A minibinder for a type VI secretion protein from Intrasporangiaceae

One aspartate stands out on this type VI secretion protein from Intrasporangiaceae. It sits at the end of a strand and begins a run of acidic residues that continues into a loop. The neighbouring strands offer a mixed surface of leucines and polar side chains, against which a 69-residue minibinder lays its own strands.

Target sequence: MDAFMKFDGIEGSSQSKDHKGAVDVLSWNWGVTTPTNGSGSGGSSGRPRAHEFRIVHHYDLASPHLASFAATGKHLKDATLNVAHSGARKDFLTVTMKDLVVTEVLVSGDEDDVDEEVALQPAWIRFDYAEPGPGGGASGRTSSVTWDIRSNKMG

Starting binder: MSKDENKQITIEKGGFRYLFFLNRKGDKIYINVRILDLKDDDEPRYKLFAKYNLKKDKITAFVVFSYAQ

Folding the sequences together gives this model.
């Protein structure tokens, strides 16, 4: 599985043919939780909480710029995560984020690498899933969701 | 664990939620743990980053961050 993140106006070190200038993402995670009041049949009783979008990558060209955004609180216009199966020609998952704050940049060095974790808080997030076909190409079946996190509105 | 495998594990213990994100890339295992306070609406309290080298059979990074008030 290969993952790449492109930050608006920031060049990363990826040499992938399809994602040149992105950041090579080693791992990422995101989630949403909604509190419940113990009603198994009722649904939610509280406002959903969007977790920060977090990535881990090797320190690269993007890293000093990301640290600057974290230190200043300036908003990034957008960022896009693309995920493909290893060797696949097409991404099966695209995560689009808009109006982001970089909330955390954590850098760790050891004898092998310098690694960085970045936490992002977008105001708007979209997931696009594209089902792989039998031959590994696109099947044409897709699914998507959009969430305006600032206003808590779904699309 | 394969050379390029990712795994997420959640453990709840002692009033905390531990979110483990393990990712293997080649001979290295990256370990990221978020430690959330169950009693305070999953408020983040600690963050752990660790890295294990499979060929060297040792931990090469171990860092803990605290979200102090």
């Amino acid at each position: 599985m290969d993952a790449f993140m492109k930050f608006d106006g920031i060049e990363g070190s990826s040499q992938s043919k399809d994602h040149k200038g992105a950041v090579d993402v080693l791992s990422w995670n995101w989630g949403v939780t909604t509190p419940t009041n113990g009603s198994g049949s009722g649904g939610s009783s509280g406002r959903p909480r969007a977790h920060e979008f977090r990535i881990v990558h090797h320190y690269d060209l993007a890293s000093p710029h990301l640290a600057s955004f974290a230190a200043t609180g300036k908003h990034l216009k957008d960022a896009t995560l693309n995920v493909a199966h290893s060797g696949a020609r097409k991404d099966f998952l695209t995560v689009t984020m808009k109006d982001l704050v970089v909330t955390e940049v954590l850098v760790s060095g050891d004898e092998d690498d310098v690694d960085e974790e970045v936490a992002l808080q977008p105001a708007w997030i979209r997931f696009d899933y594209a089902e792989p076909g039998p031959g590994g190409g696109a099947s044409g079946r897709t699914s998507s969701v959009t969430w305006d996190i600032r206003s808590n509105k779904m699309g | 664990m394969s050379k390029d495998e990712n795994k997420q594990i959640t453990i709840e213990k002692g009033g905390f939620r531990y979110l483990f994100f393990l990712n293997r890339k080649g001979d290295k295992i990256y370990i990221n743990v978020r430690i959330l306070d169950l009693k305070d609406d999953d408020e983040p309290r600690y963050k752990l980053f660790a890295k294990y080298n499979l060929k060297k059979d040792k931990i090469t990074a171990f860092v803990v961050f605290s979200y102090a008030q």

All structures and binding changes described here are computed, and none is measured. Each variant carries replacements in the binder and is compared with the template, the best design up to that point.

With F21S+K25L, the binder is predicted to hold the target less firmly. In the template, both positions lie on the second strand, Phe21 resting against the target's Asn29 and Lys25 against its Leu26. Serine removes a broad aromatic face and leucine removes a charge. The variant has no reliable modelled pose, and either replacement could be responsible.

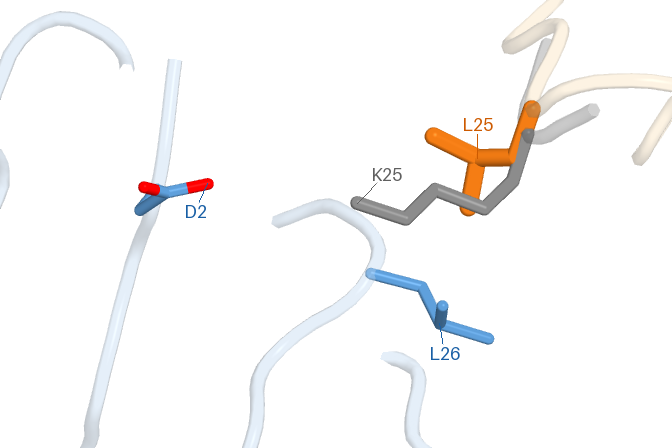
K25L near the target's Asp2 and Leu26, with the variant laid onto the earlier pose, the old side chain in gray, the new in orange and target residues in blue. In every panel, a dashed line is a polar contact in that particular model; the text follows the consensus of the predictions, so the two can differ.

The N6Q+D40N variant, modelled with the target, is seemingly a stronger binder. On the first strand, Asn6 only grazes the target's Leu26, while the longer glutamine also brushes Ser27 and Trp28. Loop position 40 makes no lasting contact as either residue. Shedding a negative charge may suit an acidic target, but the contacts explain little. Both replacements enter the template.

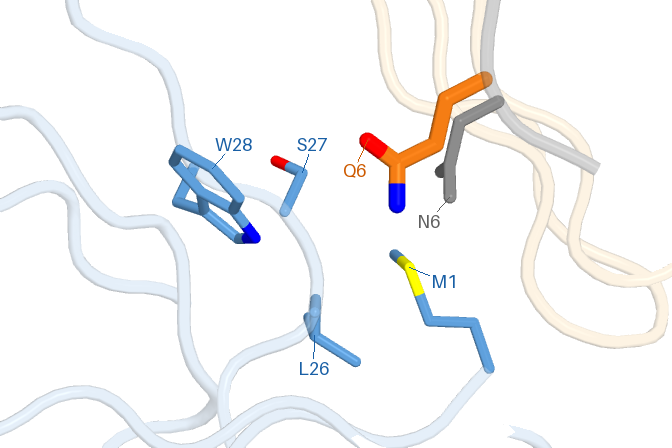
N6Q beside the target's Met1, Leu26, Ser27 and Trp28.

The K56R variant is predicted to bind less avidly than the template. Lys56, in a binder loop, forms salt bridges with the target's Glu111 and Asp112. Arginine keeps these and also lies against Glu111, so the contacts do not account for the loss. Lysine stays.

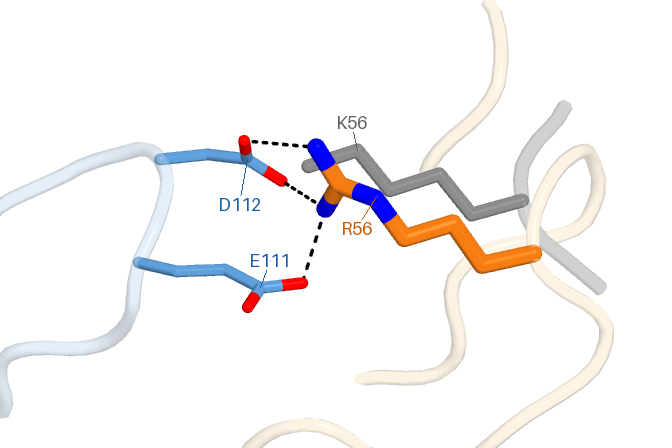
K56R with the target's Glu111 and Asp112.

With Y30E+D41E, the modelled binder appears to bind far less tightly. Tyr30, on the third strand, covers the target's Leu26, and loop residue Asp41 holds its Arg49 through a salt bridge and a backbone hydrogen bond. No dependable pose emerges for the variant. Trading a ring for a carboxylate beside a leucine is a plausible cause, although the longer acid at position 41 may contribute.

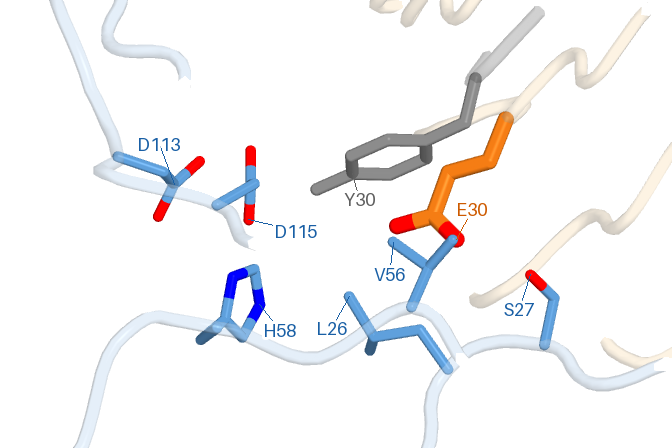
Y30E among the target's Leu26, Ser27, Val56, His58, Asp113 and Asp115.

Following F65R, the complex is predicted to be more stable. Phe65, on the fifth strand, leans on the target's Leu106, whereas arginine lies along Glu104 and forms a salt bridge with it. Charge pairing seems to be worth more here than the aromatic contact. Elsewhere, binder Lys25 and Lys28 gain salt bridges to the target's Asp2 and Asp112, respectively, while some packing is lost. Arg65 is carried forward.

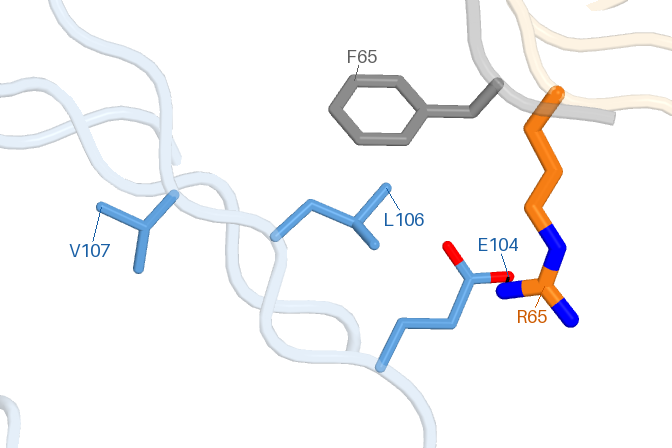
F65R near the target's Glu104, Leu106 and Val107.

Introduced into the template, L36W+A61N produces a computed loss in binding. Tryptophan sits against the target's His51, as Leu36 of the third strand does. On the fifth strand, asparagine adds a hydrogen bond to the target's Ser108, where alanine merely skims Asp110. Binder Arg34 and Asp42, however, lose contacts with the target's Arg54 and Thr33. The bulky indole may disturb its neighbours, but the two effects cannot be separated.

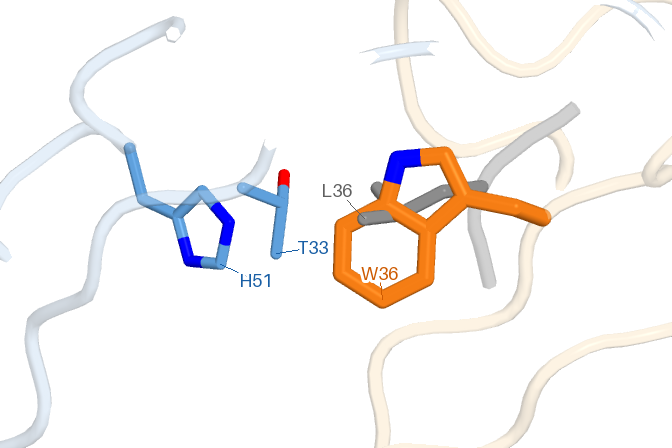
L36W beside the target's Thr33 and His51.

With Q6N+F21L, the binder is expected to hold the target much less firmly. Gln6 has only a glancing contact with the target's Met1, Phe21 rests on its Asn29, and the variant cannot be placed with confidence. Since the starting binder adopts a pose with Asn6, suspicion falls on the loss of the ring, though neither variant at position 21 tests it alone.

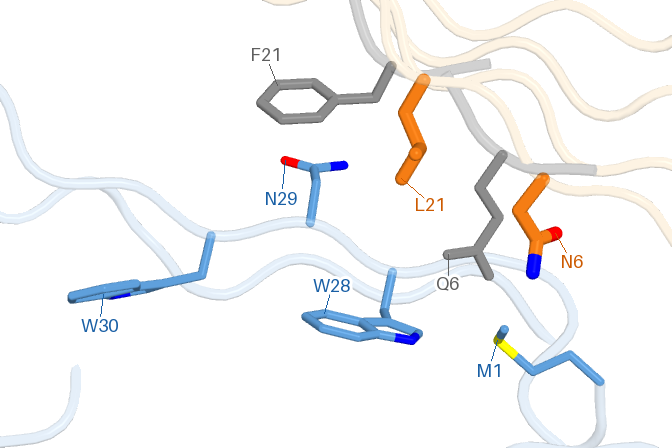
F21L and Q6N with the target's Met1, Trp28, Asn29 and Trp30.

The T60I+A61K variant is seemingly a stronger binder in the modelled complex. On the fifth strand, isoleucine gives up the hydrogen bond from Thr60 to the target's Asp110 but spreads across Asp110, Glu111 and Asp112. Lysine reaches much farther than alanine, hydrogen bonding to the target's Ser108 and pairing with Asp110 and Asp115. Broader packing and complementary charge are both possible sources of the gain. The pair joins the template.

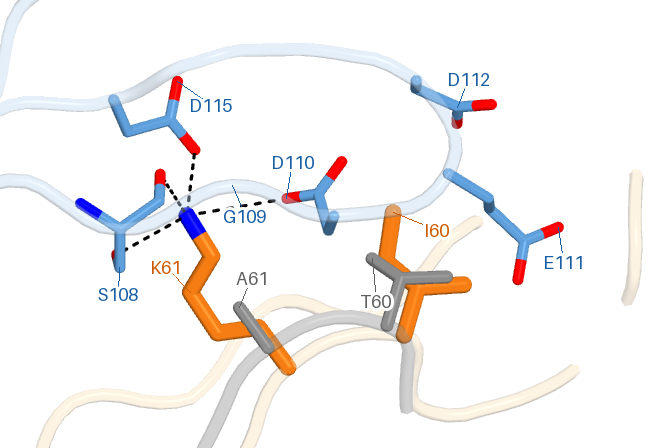
A61K and T60I along the target's Ser108, Asp110, Glu111, Asp112 and Asp115.

The K61H variant is expected to bind about as well as the template. Histidine loses the lysine's hydrogen bonds and salt bridges, and only brushes the target's Ser108, Gly109 and Asp110. Those bonds therefore seem to add little net benefit, perhaps because exposed charges are already well served by water. This hints that Ile60 matters in the preceding gain, without proving it. The template keeps Lys61.

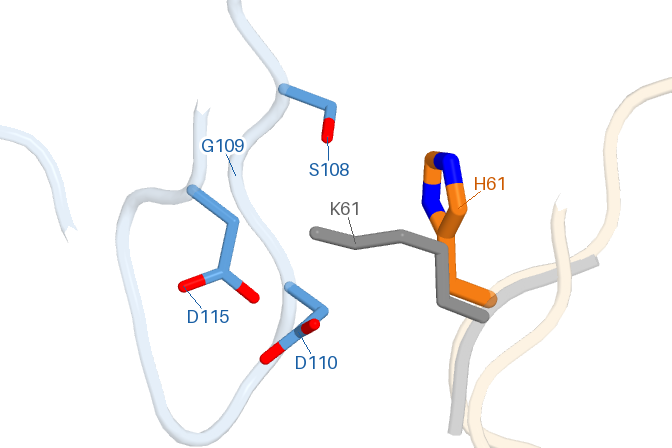
K61H near the target's Ser108, Gly109, Asp110 and Asp115.

With D41T, the modelled binder appears to bind less tightly. Asp41 lies against the target's Pro35 and makes a backbone hydrogen bond with Arg49, which threonine scarcely reaches. Binder Arg34 also loses contacts with the target's Asn29, Glu52 and Arg54. An aspartate may help position this loop near the target's arginine, and it is retained.

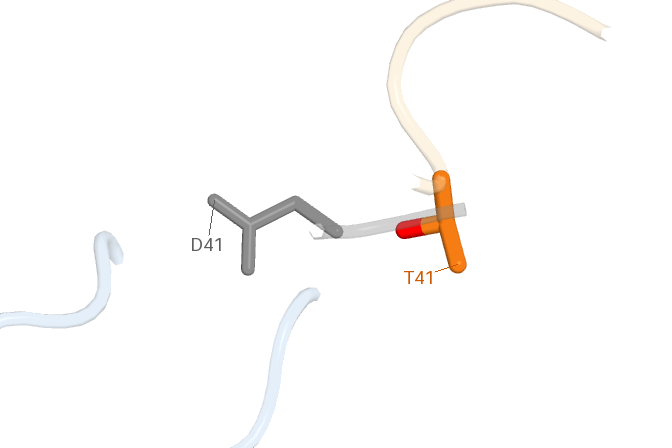
D41T, with the old binder laid onto the new pose and no target residue close enough to be drawn.

Following S66D, the computed complex is far more stable. Neither residue at this fifth-strand position makes a persistent contact with the target. The changes lie elsewhere: binder Asn23 gains a hydrogen bond to the target's Ser27, Lys47 switches its salt bridge from Glu104 to Glu117, and Arg65 settles against Glu104. The aspartate may act indirectly on the binder's shape, but the contacts leave the size of the gain unexplained. Asp66 enters the template.

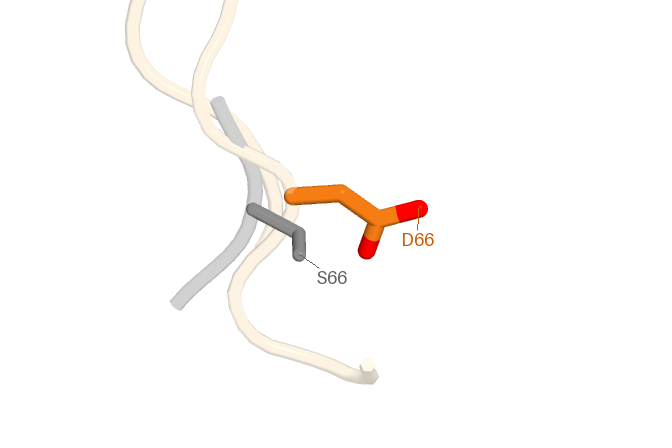
S66D, with no target residue close enough to be drawn.

Introduced into the template, L36N produces a predicted loss in binding. Leucine packs against the target's His51, a contact that the polar asparagine does not sustain. Binder Arg34 and Asn23 also lose hydrogen bonds to the target's Asn29 and Leu26. Taken with the tryptophan variant, this suggests a preference for a nonpolar side chain of moderate size.

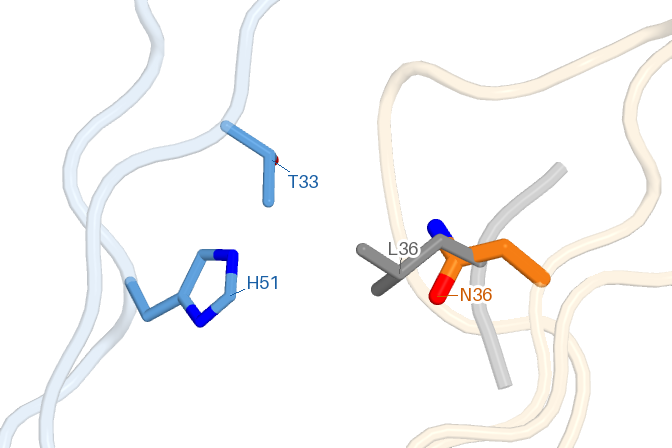
L36N beside the target's Thr33 and His51.

With D42T+R65V, the modelled binder holds the target much less firmly. Loop residue Asp42 hydrogen bonds to the target's Thr33 and rests on Pro35, while threonine instead makes a backbone hydrogen bond with Arg49. Valine gives up the salt bridge from Arg65 to the target's Glu104 and hardly reaches Leu106. The result fits the earlier gain from arginine, although the loop replacement may share the cost.

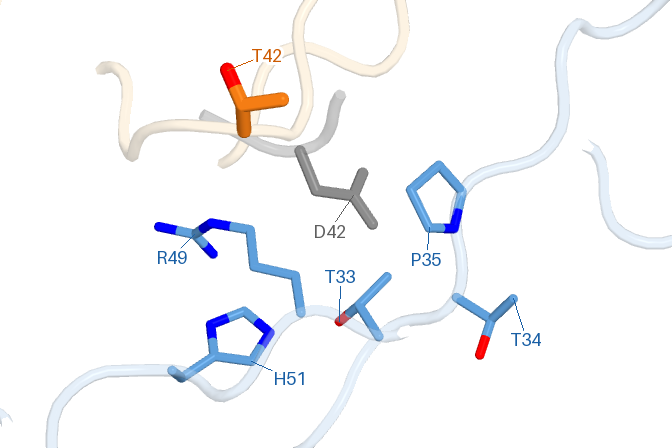
D42T near the target's Thr33, Thr34, Pro35, Arg49 and His51.

The R34G variant, modelled with the target, is seemingly a far weaker binder. From the third strand, Arg34 hydrogen bonds to the target's Asn29 and to the backbone of Glu52, and lies against Arg54 despite their like charges. Glycine keeps none of this and may also loosen the strand. The arginine's reach and hydrogen bonding appear to outweigh any repulsion.

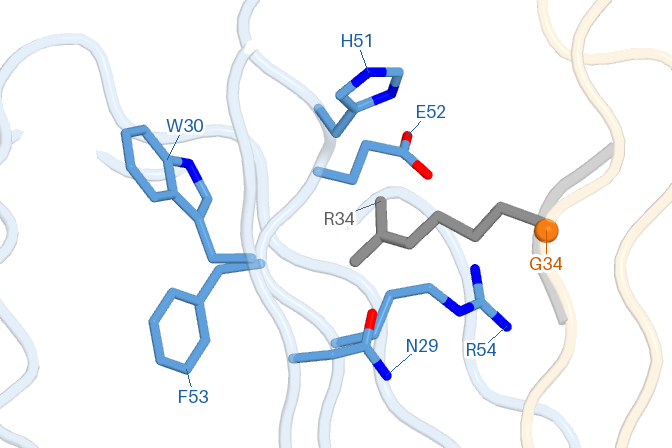
R34G with the target's Asn29, Trp30, His51, Glu52 and Arg54.

The K51S variant is expected to bind far less avidly than the template. Lys51 extends from the fourth strand to form salt bridges with the target's Asp110, Asp113 and Asp115. Serine is short and neutral and makes no lasting contact, and binder Ile60 also slips off the target's Glu111 and Asp112. Unlike Lys61, this lysine seems central to holding the clustered carboxylates.

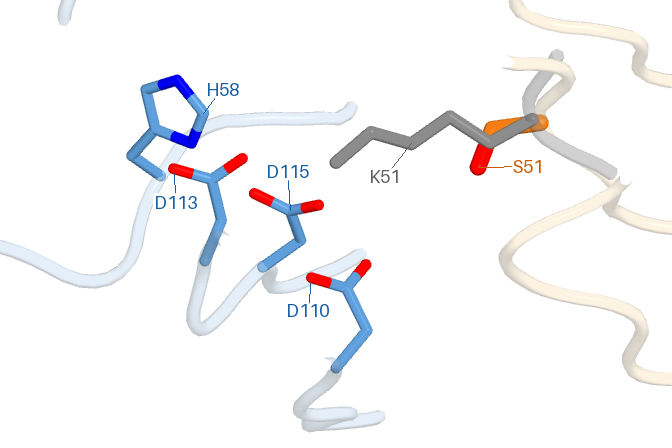
K51S facing the target's His58, Asp110, Asp113 and Asp115.

With N53Y, the binder is predicted to bind much less tightly. Asn53, on the fourth strand, hydrogen bonds to the target's Asp112. The tyrosine variant yields no trustworthy pose, so the cause is uncertain, but a large ring may not fit where a compact amide meets the acidic loop.

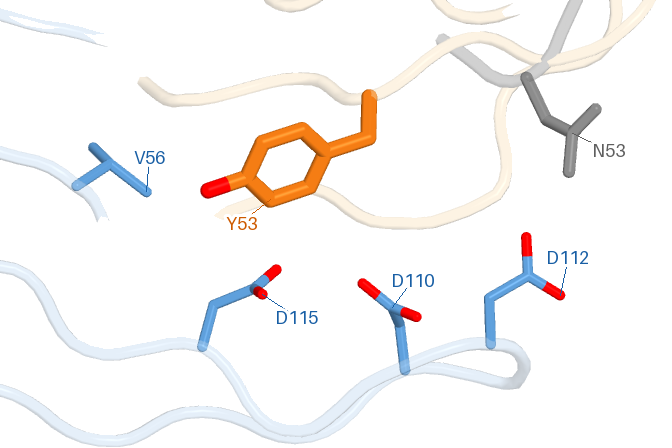
N53Y near the target's Val56, Asp110, Asp112 and Asp115, with the variant laid onto the earlier pose.

Following K39Y+K51M, the complex is expected to be far less stable. Loop residue Lys39 only grazes the target's Gly38, whereas Lys51 pairs with the aspartate cluster. The variant has no credible pose. Methionine approaches lysine in length but lacks its charge, so the result agrees with K51S, although Tyr39 may also contribute.

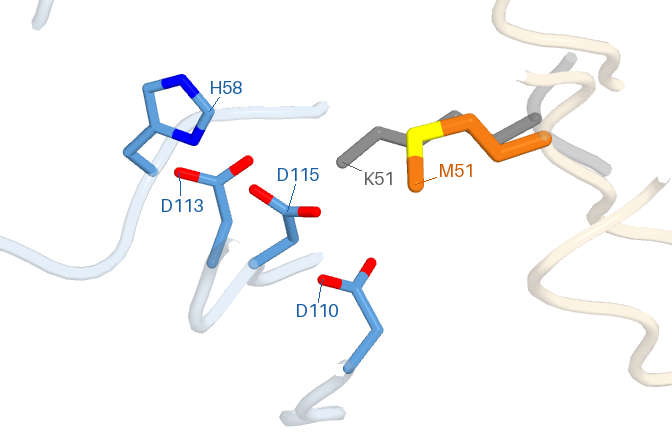
K51M facing the target's His58, Asp110, Asp113 and Asp115.

The best design overall is the template reached with S66D, carrying N6Q+D40N+T60I+A61K+F65R+S66D. Its interface is modelled with confidence, and its predicted binding is far better than that of the starting binder.

Final binder: MSKDEQKQITIEKGGFRYLFFLNRKGDKIYINVRILDLKNDDEPRYKLFAKYNLKKDKIIKFVVRDYAQ

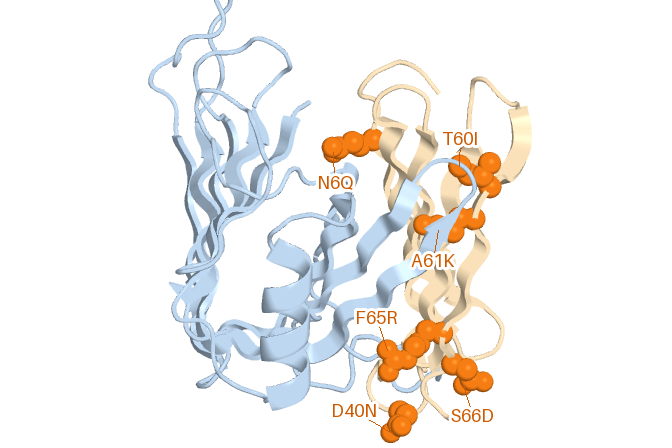
The whole final complex, with the target in pale blue, the binder in pale orange and the side chains that differ from the start as orange spheres.

The predictions favor a binder that meets the target's acidic residues with well-placed positive charges. The clearest cases are binder Lys51 among the target's Asp110, Asp113 and Asp115, and Arg65 against its Glu104. Along the target's acidic loop, they prefer a compact hydrogen bond donor at binder position 53 and lysine over arginine at 56. Ile60 is favored in combination with Lys61, though histidine serves about equally at 61.

Across the rest of the site, the predictions favor the long, hydrogen bonding Arg34 at the target's Asn29 and Glu52, a medium nonpolar residue at binder position 36 against the target's His51, and aspartate at 41 near its Arg49. They also support keeping the binder's Phe21, Tyr30 and Asp42, though this evidence comes only from paired replacements. Asp66 is strongly favored without any steady contact of its own. The changes to avoid are neutralizing Lys51, truncating Arg34, placing a bulky ring at 53 and, probably, stripping the aromatic cover from the target's Leu26 and Asn29.